Designing a nanobody against a Sulfitobacter STAS domain-containing protein

The target, a STAS domain-containing protein from Sulfitobacter: MTCKIMLSDRLHSGKADDLIRLLAQKSGQDITIDGLKVLSVGARAAEILLRFQRFCLSSGHVFQIEASPDFVDDLRLMGMAEALLGGEQPL

The starting nanobody, numbered sequentially along its chain: QVQLVESGGGLVQAGGSLRLSCAASGFTLRIDQMAWYRQAPGKEREWVAAIQTDDGSTRYADSVKGRFTISRDNAKNTVYLQMNSLKPEDTAVYYCNVMASDSGPSLYFYWGQGTQVTVSA

Predicted structure:
Amino acid sequence: MTCKIMLSDRLHSGKADDLIRLLAQKSGQDITIDGLKVLSVGARAAEILLRFQRFCLSSGHVFQIEASPDFVDDLRLMGMAEALLGGEQPL
Amino acid sequence: QVQLVESGGGLVQAGGSLRLSCAASGFTLRIDQMAWYRQAPGKEREWVAAIQTDDGSTRYADSVKGRFTISRDNAKNTVYLQMNSLKPEDTAVYYCNVMASDSGPSLYFYWGQGTQVTVSA
């Protein structure tokens, strides 16, 4: 069963601790990140997501993000879209 | 230098108990979660239990719920796993895991070297 984590609409440095806490509470499971309402994401939040993804994958778990167009655009500007979203994106 | 040292493993008969310890040292980062994983021969590593350092809340895999208890000594940065009613299926190398963070852009994960638990019929 996939655990779904809802992201807030603005993921900037002030939200980093909340994101870490949320991800920690779901570690050890298959994860789908619901990022369809995200309007913007900062570099710190994106790096946290990337490191958590690497941990999930190395632990044998699924990690995927359902990203809004704005989320994708911000990740592309940071050069992180392929790493976090892979080559085939839903939507 | 960051170190995680597990101890308390051994050989025990089915139905018995063991208590694992994991001492965390050398951390300058904030520790966000301490957890136990295990890996049986020929199987993937699987999550067993976790404890959040901010509020002390705990989580368990279904296979150990009711039999295992995770706890933490904040003063010593030590996490414990009390394992009761042990079954042969619990035989594995048990690994301590720490999730830590800093005020910079990152989240970090650390592993111990593992301690063997063997449960005989």

All structures and binding effects here are model predictions, and experiments might show something different.

1. Problem: What happens with glutamate in place of Arg30 and leucine in place of Asp32, both in the nanobody's CDR1? Solution: The candidate is predicted to bind better and becomes the template, the design that further replacements build on. Arg30 formed a salt bridge with the target's Asp17, whereas Glu30 pairs with its Arg21. Leu32 only grazes the target's Ile20 and Arg21, but removing a charge that lay against the hydrophobic Ile20 may help.

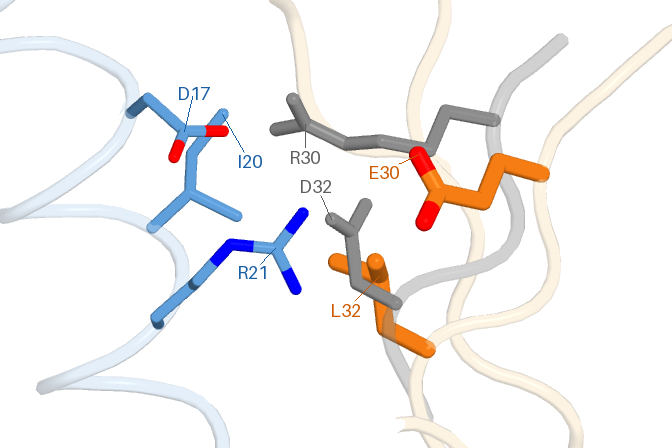
Glu30 and Leu32 in place of Arg30 and Asp32 near the target's Asp17, Ile20 and Arg21, with old side chains gray, new ones orange and target residues blue. Only one of the repeated predictions is pictured each time, with dashes for its possible hydrogen bonds; the text counts only contacts that most of the models share.

2. Problem: How about methionine in place of Arg59 in CDR2, with arginine in place of Leu107 in CDR3? Solution: This ranks far lower, with no reliable binding position, so the template stays. Arg59 made hydrogen bonds to the target's Gln25 and Ser27, which methionine cannot reproduce. Leu107 lay against the target's Ile20 and Phe52, a greasy patch that probably suits a charge poorly.

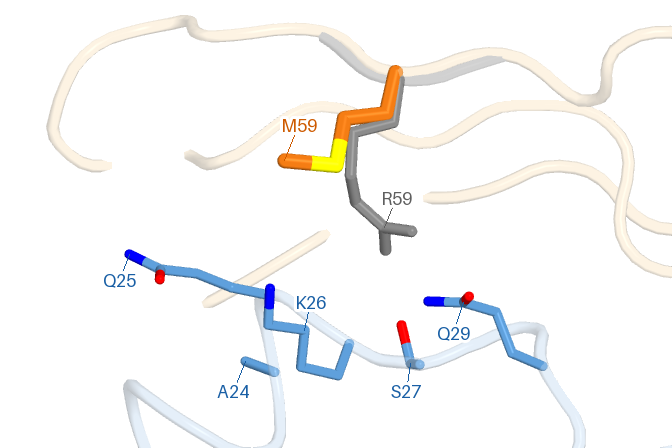
Methionine in place of Arg59, laid onto the template's pose beside the target's Gln25 and Ser27.

3. Problem: What about histidine in place of Gln33 in CDR1 and tyrosine in place of Ser106 in CDR3? Solution: The predicted effect is strongly negative, and neither is kept. His33 retains the hydrogen bond to the target's Ser27 but loses the one to its Ala24 backbone. Tyr106 trades a hydrogen bond to the target's Arg51 for packing against Glu47 and Arg51. Its bulk may disturb the neighboring Leu107, which leaves the target's Phe52.

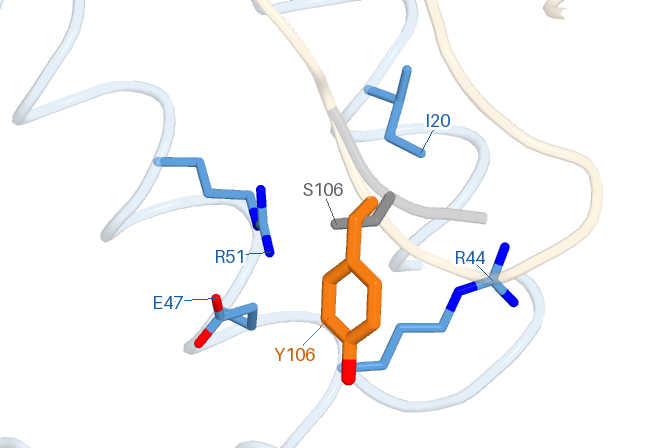
Tyrosine in place of Ser106, with the target's Arg44, Glu47 and Arg51.

4. Problem: How does CDR3 fare with tyrosine in place of Asn97 and glutamine in place of Phe109? Solution: The candidate comes out far behind in the prediction, lacks a dependable pose and is dropped. Both original residues rested on the target's Phe55, and Phe109 also met its Phe52. Glutamine gives up that aromatic packing, while tyrosine may crowd the space at 97.

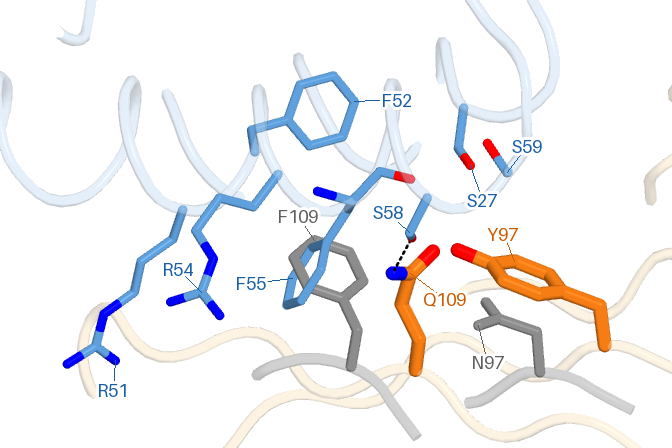
Tyr97 and Gln109 in place of Asn97 and Phe109, near the target's Phe52 and Phe55.

5. Problem: What follows from glutamine in place of Arg59 and, in CDR3, glutamate in place of Gly104? Solution: Predicted binding is about the same, so the template is retained. Gln59 loses arginine's hydrogen bonds and just brushes the target's Gln25, while Glu104, like glycine, hardly reaches its Arg44. New hydrogen bonds may compensate, from the nanobody's Gln52 to the target's Ala24 backbone and from framework Trp111 to the target's Ser58.

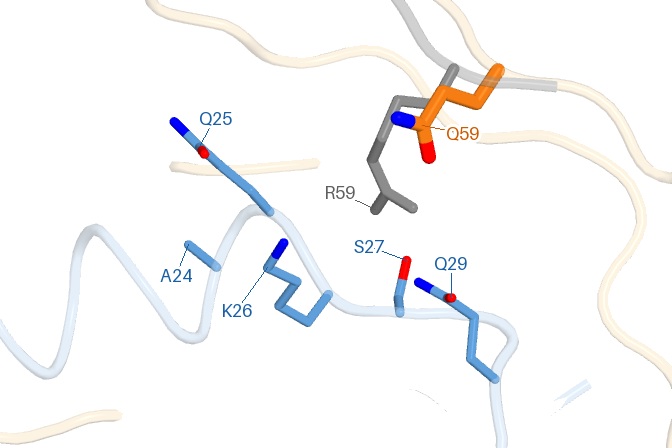
Glutamine in place of Arg59, beside the target's Gln25 and Ser27.

6. Problem: What about methionine in place of Asp54 in CDR2, plus glutamate in place of Phe109? Solution: It is predicted to bind much worse and is discarded, with no trustworthy pose. Asp54 had only a marginal contact with the target's Arg21. The likelier cause is Glu109, which brings a charge where a ring covered the target's Phe52 and Phe55.

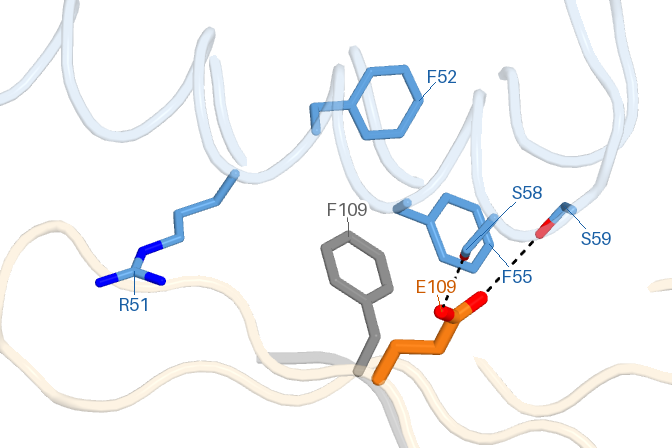
Glutamate in place of Phe109, with the target's Arg51, Phe52 and Phe55.

7. Problem: What do leucine in place of Asn97 and tyrosine in place of Phe109 do? Solution: The candidate ranks lower, leaving the template unchanged. Both new residues still touch the target's Phe55, but Tyr109 loses its Phe52. The nanobody's Pro105 and Leu107 also come away from the target's Ile20, suggesting that the changes nudge CDR3 out of position.

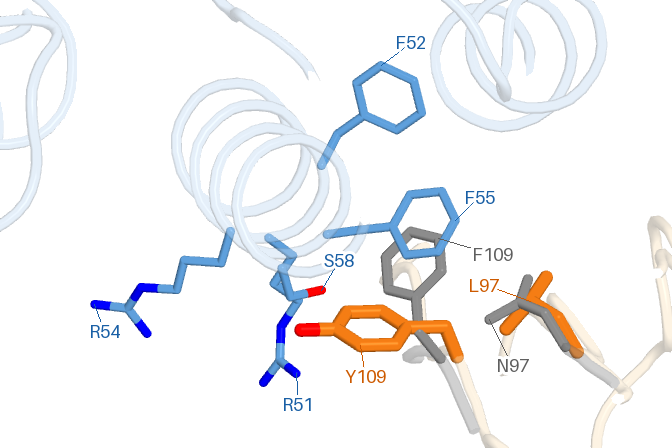
Leu97 and Tyr109 in place of Asn97 and Phe109, near the target's Phe52 and Phe55.

8. Problem: How about aspartate in place of Arg59 and arginine in place of Asn97? Solution: The prediction puts this far behind, without a credible pose, and it is set aside. Aspartate cannot donate the hydrogen bonds that Arg59 gave the target's backbone, though the glutamine candidate managed without them. Added charge may matter more, including a large arginine where Asn97 met the target's Phe55.

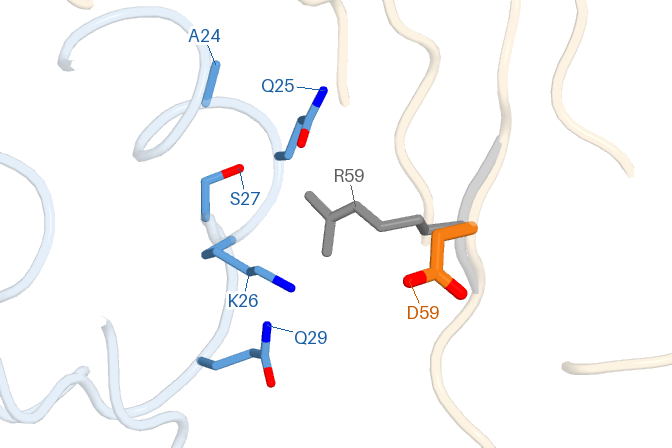
Aspartate in place of Arg59, laid onto the template's pose beside the target's Gln25 and Ser27.

9. Problem: What happens in CDR3 with leucine in place of Ser106 and isoleucine in place of Leu107? Solution: The pair comes out ahead in the prediction and joins the template. Leu106 exchanges serine's hydrogen bond to the target's Arg51 for packing along Arg44, Glu47 and Arg51, whose carbon stems offer nonpolar surface. Ile107 keeps the target's Ile20 and the backbone hydrogen bond to Arg51, and now lies against Ile48 and Arg51 rather than Phe52. Broader packing plausibly explains the gain.

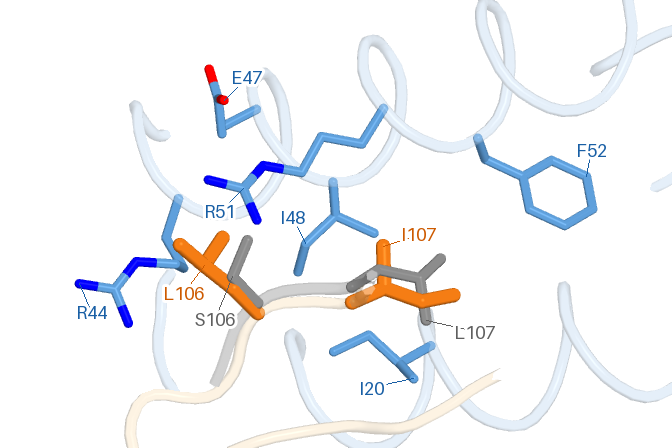
Leu106 and Ile107 in place of Ser106 and Leu107, among the target's Ile20, Arg44, Glu47, Ile48 and Arg51.

10. Problem: What about tyrosine in place of Leu32 and glutamate in place of Leu106? Solution: Predicted binding is much worse, and both are rejected. Tyr32 gains packing and a hydrogen bond to the target's Asp17, and Glu106 forms a salt bridge with its Arg51. However, leucine's packing at 106 disappears, and the nanobody's Glu30 ends up near the like-charged Asp17. These costs may outweigh the new bonds.

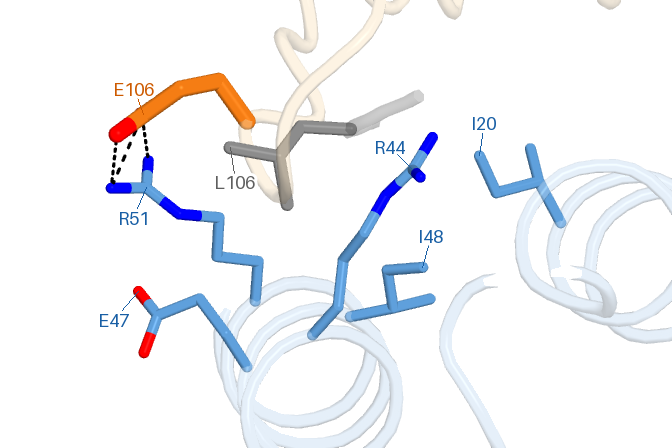
Glutamate in place of Leu106, with the target's Arg44, Glu47 and Arg51.

11. Problem: How does CDR3 respond to isoleucine in place of Leu106 and leucine in place of Tyr108? Solution: This candidate ranks far lower, so the template stands. Position 108 scarcely meets the target's Arg51 before or after. Ile106 holds Arg51 but loses the target's Arg44 and Glu47, and the nanobody's Pro105 leaves the target's Ala16 and Asp17. Branching closer to the backbone may fit poorly at 106, or Tyr108 may have supported the loop.

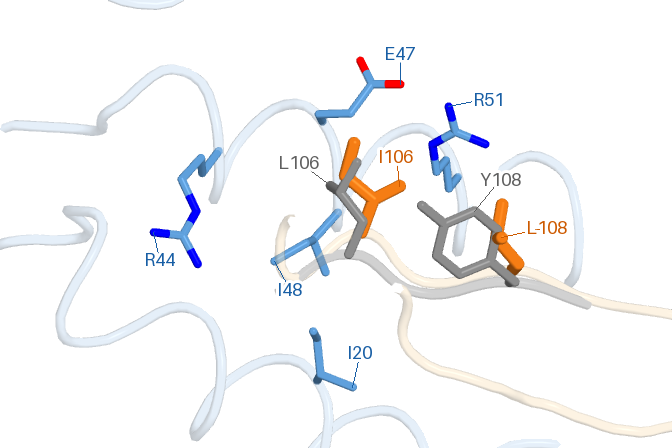
Ile106 and Leu108 in place of Leu106 and Tyr108, near the target's Arg44, Glu47 and Arg51.

12. Problem: What comes of arginine in place of Pro105 in CDR3, with tyrosine in place of Phe109? Solution: The predicted effect is negative, and neither carries forward. Tyr109 preserves the ring's contacts this time. Pro105 nestled against the target's Ala16, Asp17 and Ile20, whereas Arg105 leaves them and approaches its Arg44. Lost packing and charge repulsion are plausible causes.

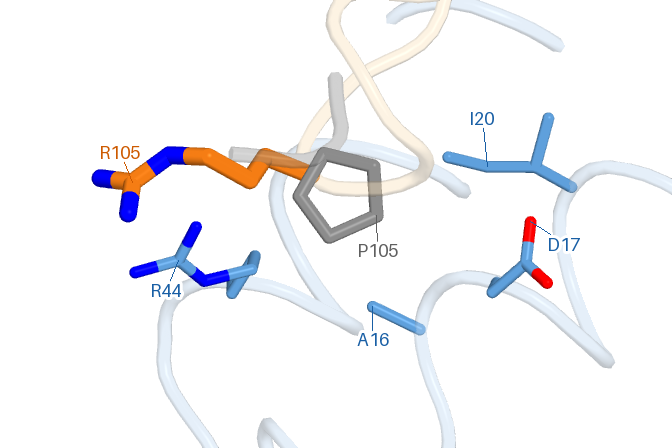
Arginine in place of Pro105, with the target's Ala16, Asp17, Ile20 and Arg44.

13. Problem: What about phenylalanine in place of both Arg59 and CDR3's Met99? Solution: The candidate falls far behind in the prediction and is dropped. Phe99 extends methionine's contact with the target's Ala24 to Leu23 and Phe52. Phe59, however, finds no stable partner, and the nanobody's Gln33 loses its hydrogen bond to the target's Ser27. The extra packing apparently cannot offset a loosened polar edge.

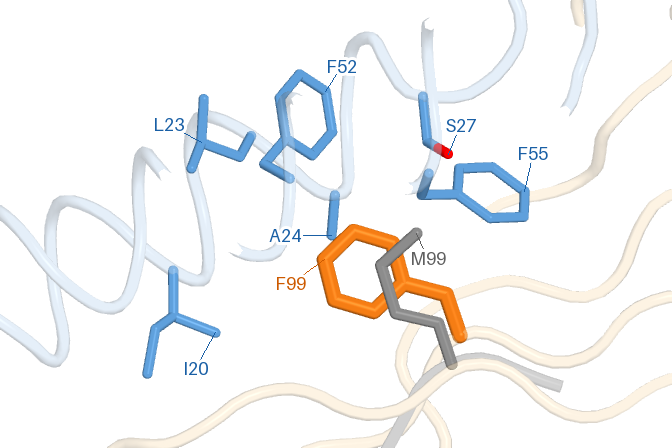
Phenylalanine in place of Met99, near the target's Leu23, Ala24 and Phe52.

14. Problem: What do asparagine in place of Gln33 and valine in place of Gly104 bring? Solution: The candidate ranks higher and becomes the template. The shorter Asn33 keeps the hydrogen bonds to the target's Ala24 backbone and Ser27, while the nanobody's Leu32 and Gln52 gain contact with Ala24. Val104 lies against the target's Arg44, which glycine barely reached, and hydrogen-bonds to it through the backbone. Either replacement could be tightening the fit.

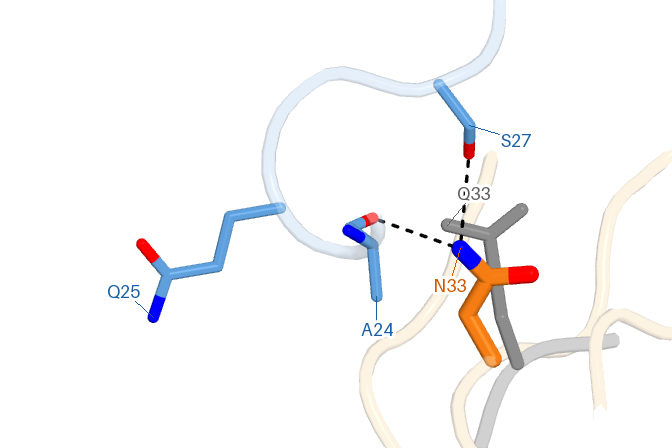
Asparagine in place of Gln33, with the target's Ala24, Gln25 and Ser27.

15. Problem: How about isoleucine in place of Gln52 in CDR2 and aspartate in place of Ile107? Solution: It is predicted to bind far worse, so the template is kept. Ile52 loses glutamine's hydrogen bond to the target's Ala24 backbone. Asp107 makes a salt bridge with the target's Arg51 but abandons Ile20, Ile48 and Phe52, probably a poor exchange for hydrophobic packing.

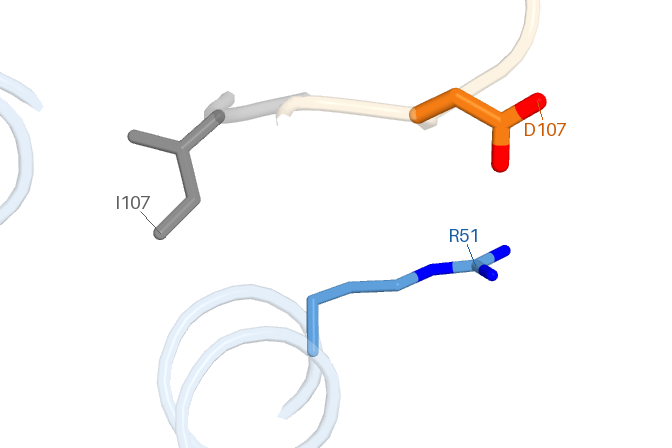
Aspartate in place of Ile107 beside the target's Arg51, with the old binder laid onto the new pose.

16. Problem: What happens with aspartate in place of Val104 and serine in place of Leu106? Solution: This ranks lower and is not adopted. Asp104 forms a salt bridge with the target's Arg44, and Ser106 hydrogen-bonds to its Arg51. Both give up packing, which again seems more valuable along these arginines than polar pairing.

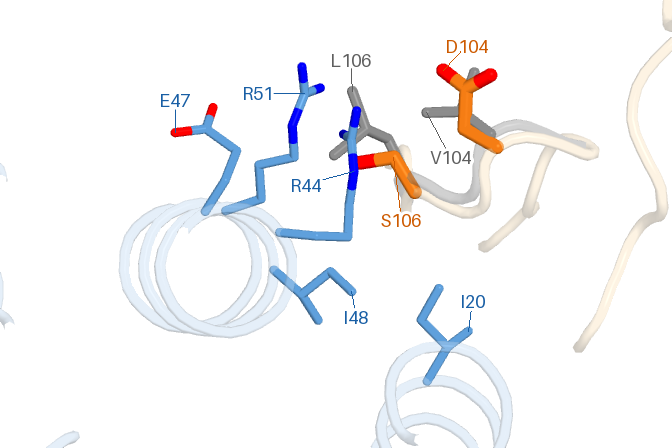
Asp104 and Ser106 in place of Val104 and Leu106, near the target's Arg44, Glu47 and Arg51.

Candidate 14 is the best overall, carrying Glu30, Leu32, Asn33, Val104, Leu106 and Ile107. It has a confidently modelled interface and is predicted to bind far better than the starting design.

Its sequence is: QVQLVESGGGLVQAGGSLRLSCAASGFTLEILNMAWYRQAPGKEREWVAAIQTDDGSTRYADSVKGRFTISRDNAKNTVYLQMNSLKPEDTAVYYCNVMASDSVPLIYFYWGQGTQVTVSA

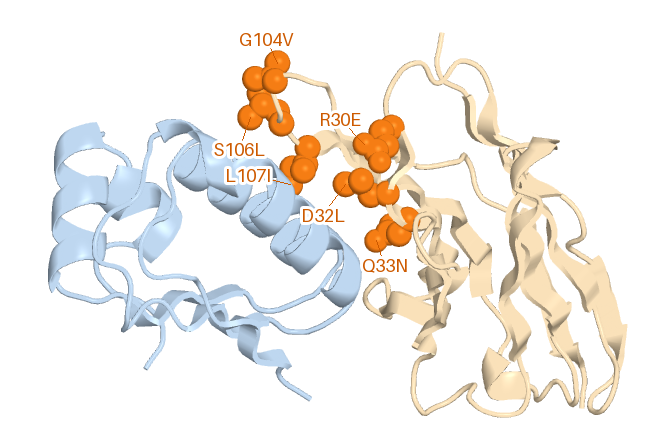
The final complex, with the target pale blue, the nanobody pale orange and side chains that differ from the start as orange spheres.

So what does this target want? Replacements came in pairs, so individual roles are inferred, but the predictions favor a largely nonpolar CDR3. Val104 and Leu106 lie along the target's Arg44, with leucine also covering Glu47 and Arg51. Pro105 and Ile107 meet the target's Ile20, with isoleucine reaching Ile48 and Phe52. Phe109 covers the target's Phe52 and Phe55, and Asn97 and framework Tyr37 and Trp111 also rest on Phe55.

In CDR1 and CDR2, the predictions favor Glu30 opposite the target's Arg21, a nonpolar Leu32, and hydrogen bonding from Asn33, Gln52 and Arg59 to the target's Ala24 to Ser27 stretch, although glutamine appears tolerable at 59. They disfavor charges at 105 to 107, replacing Phe109, and trading snug packing for a salt bridge to the target's Arg44 or Arg51.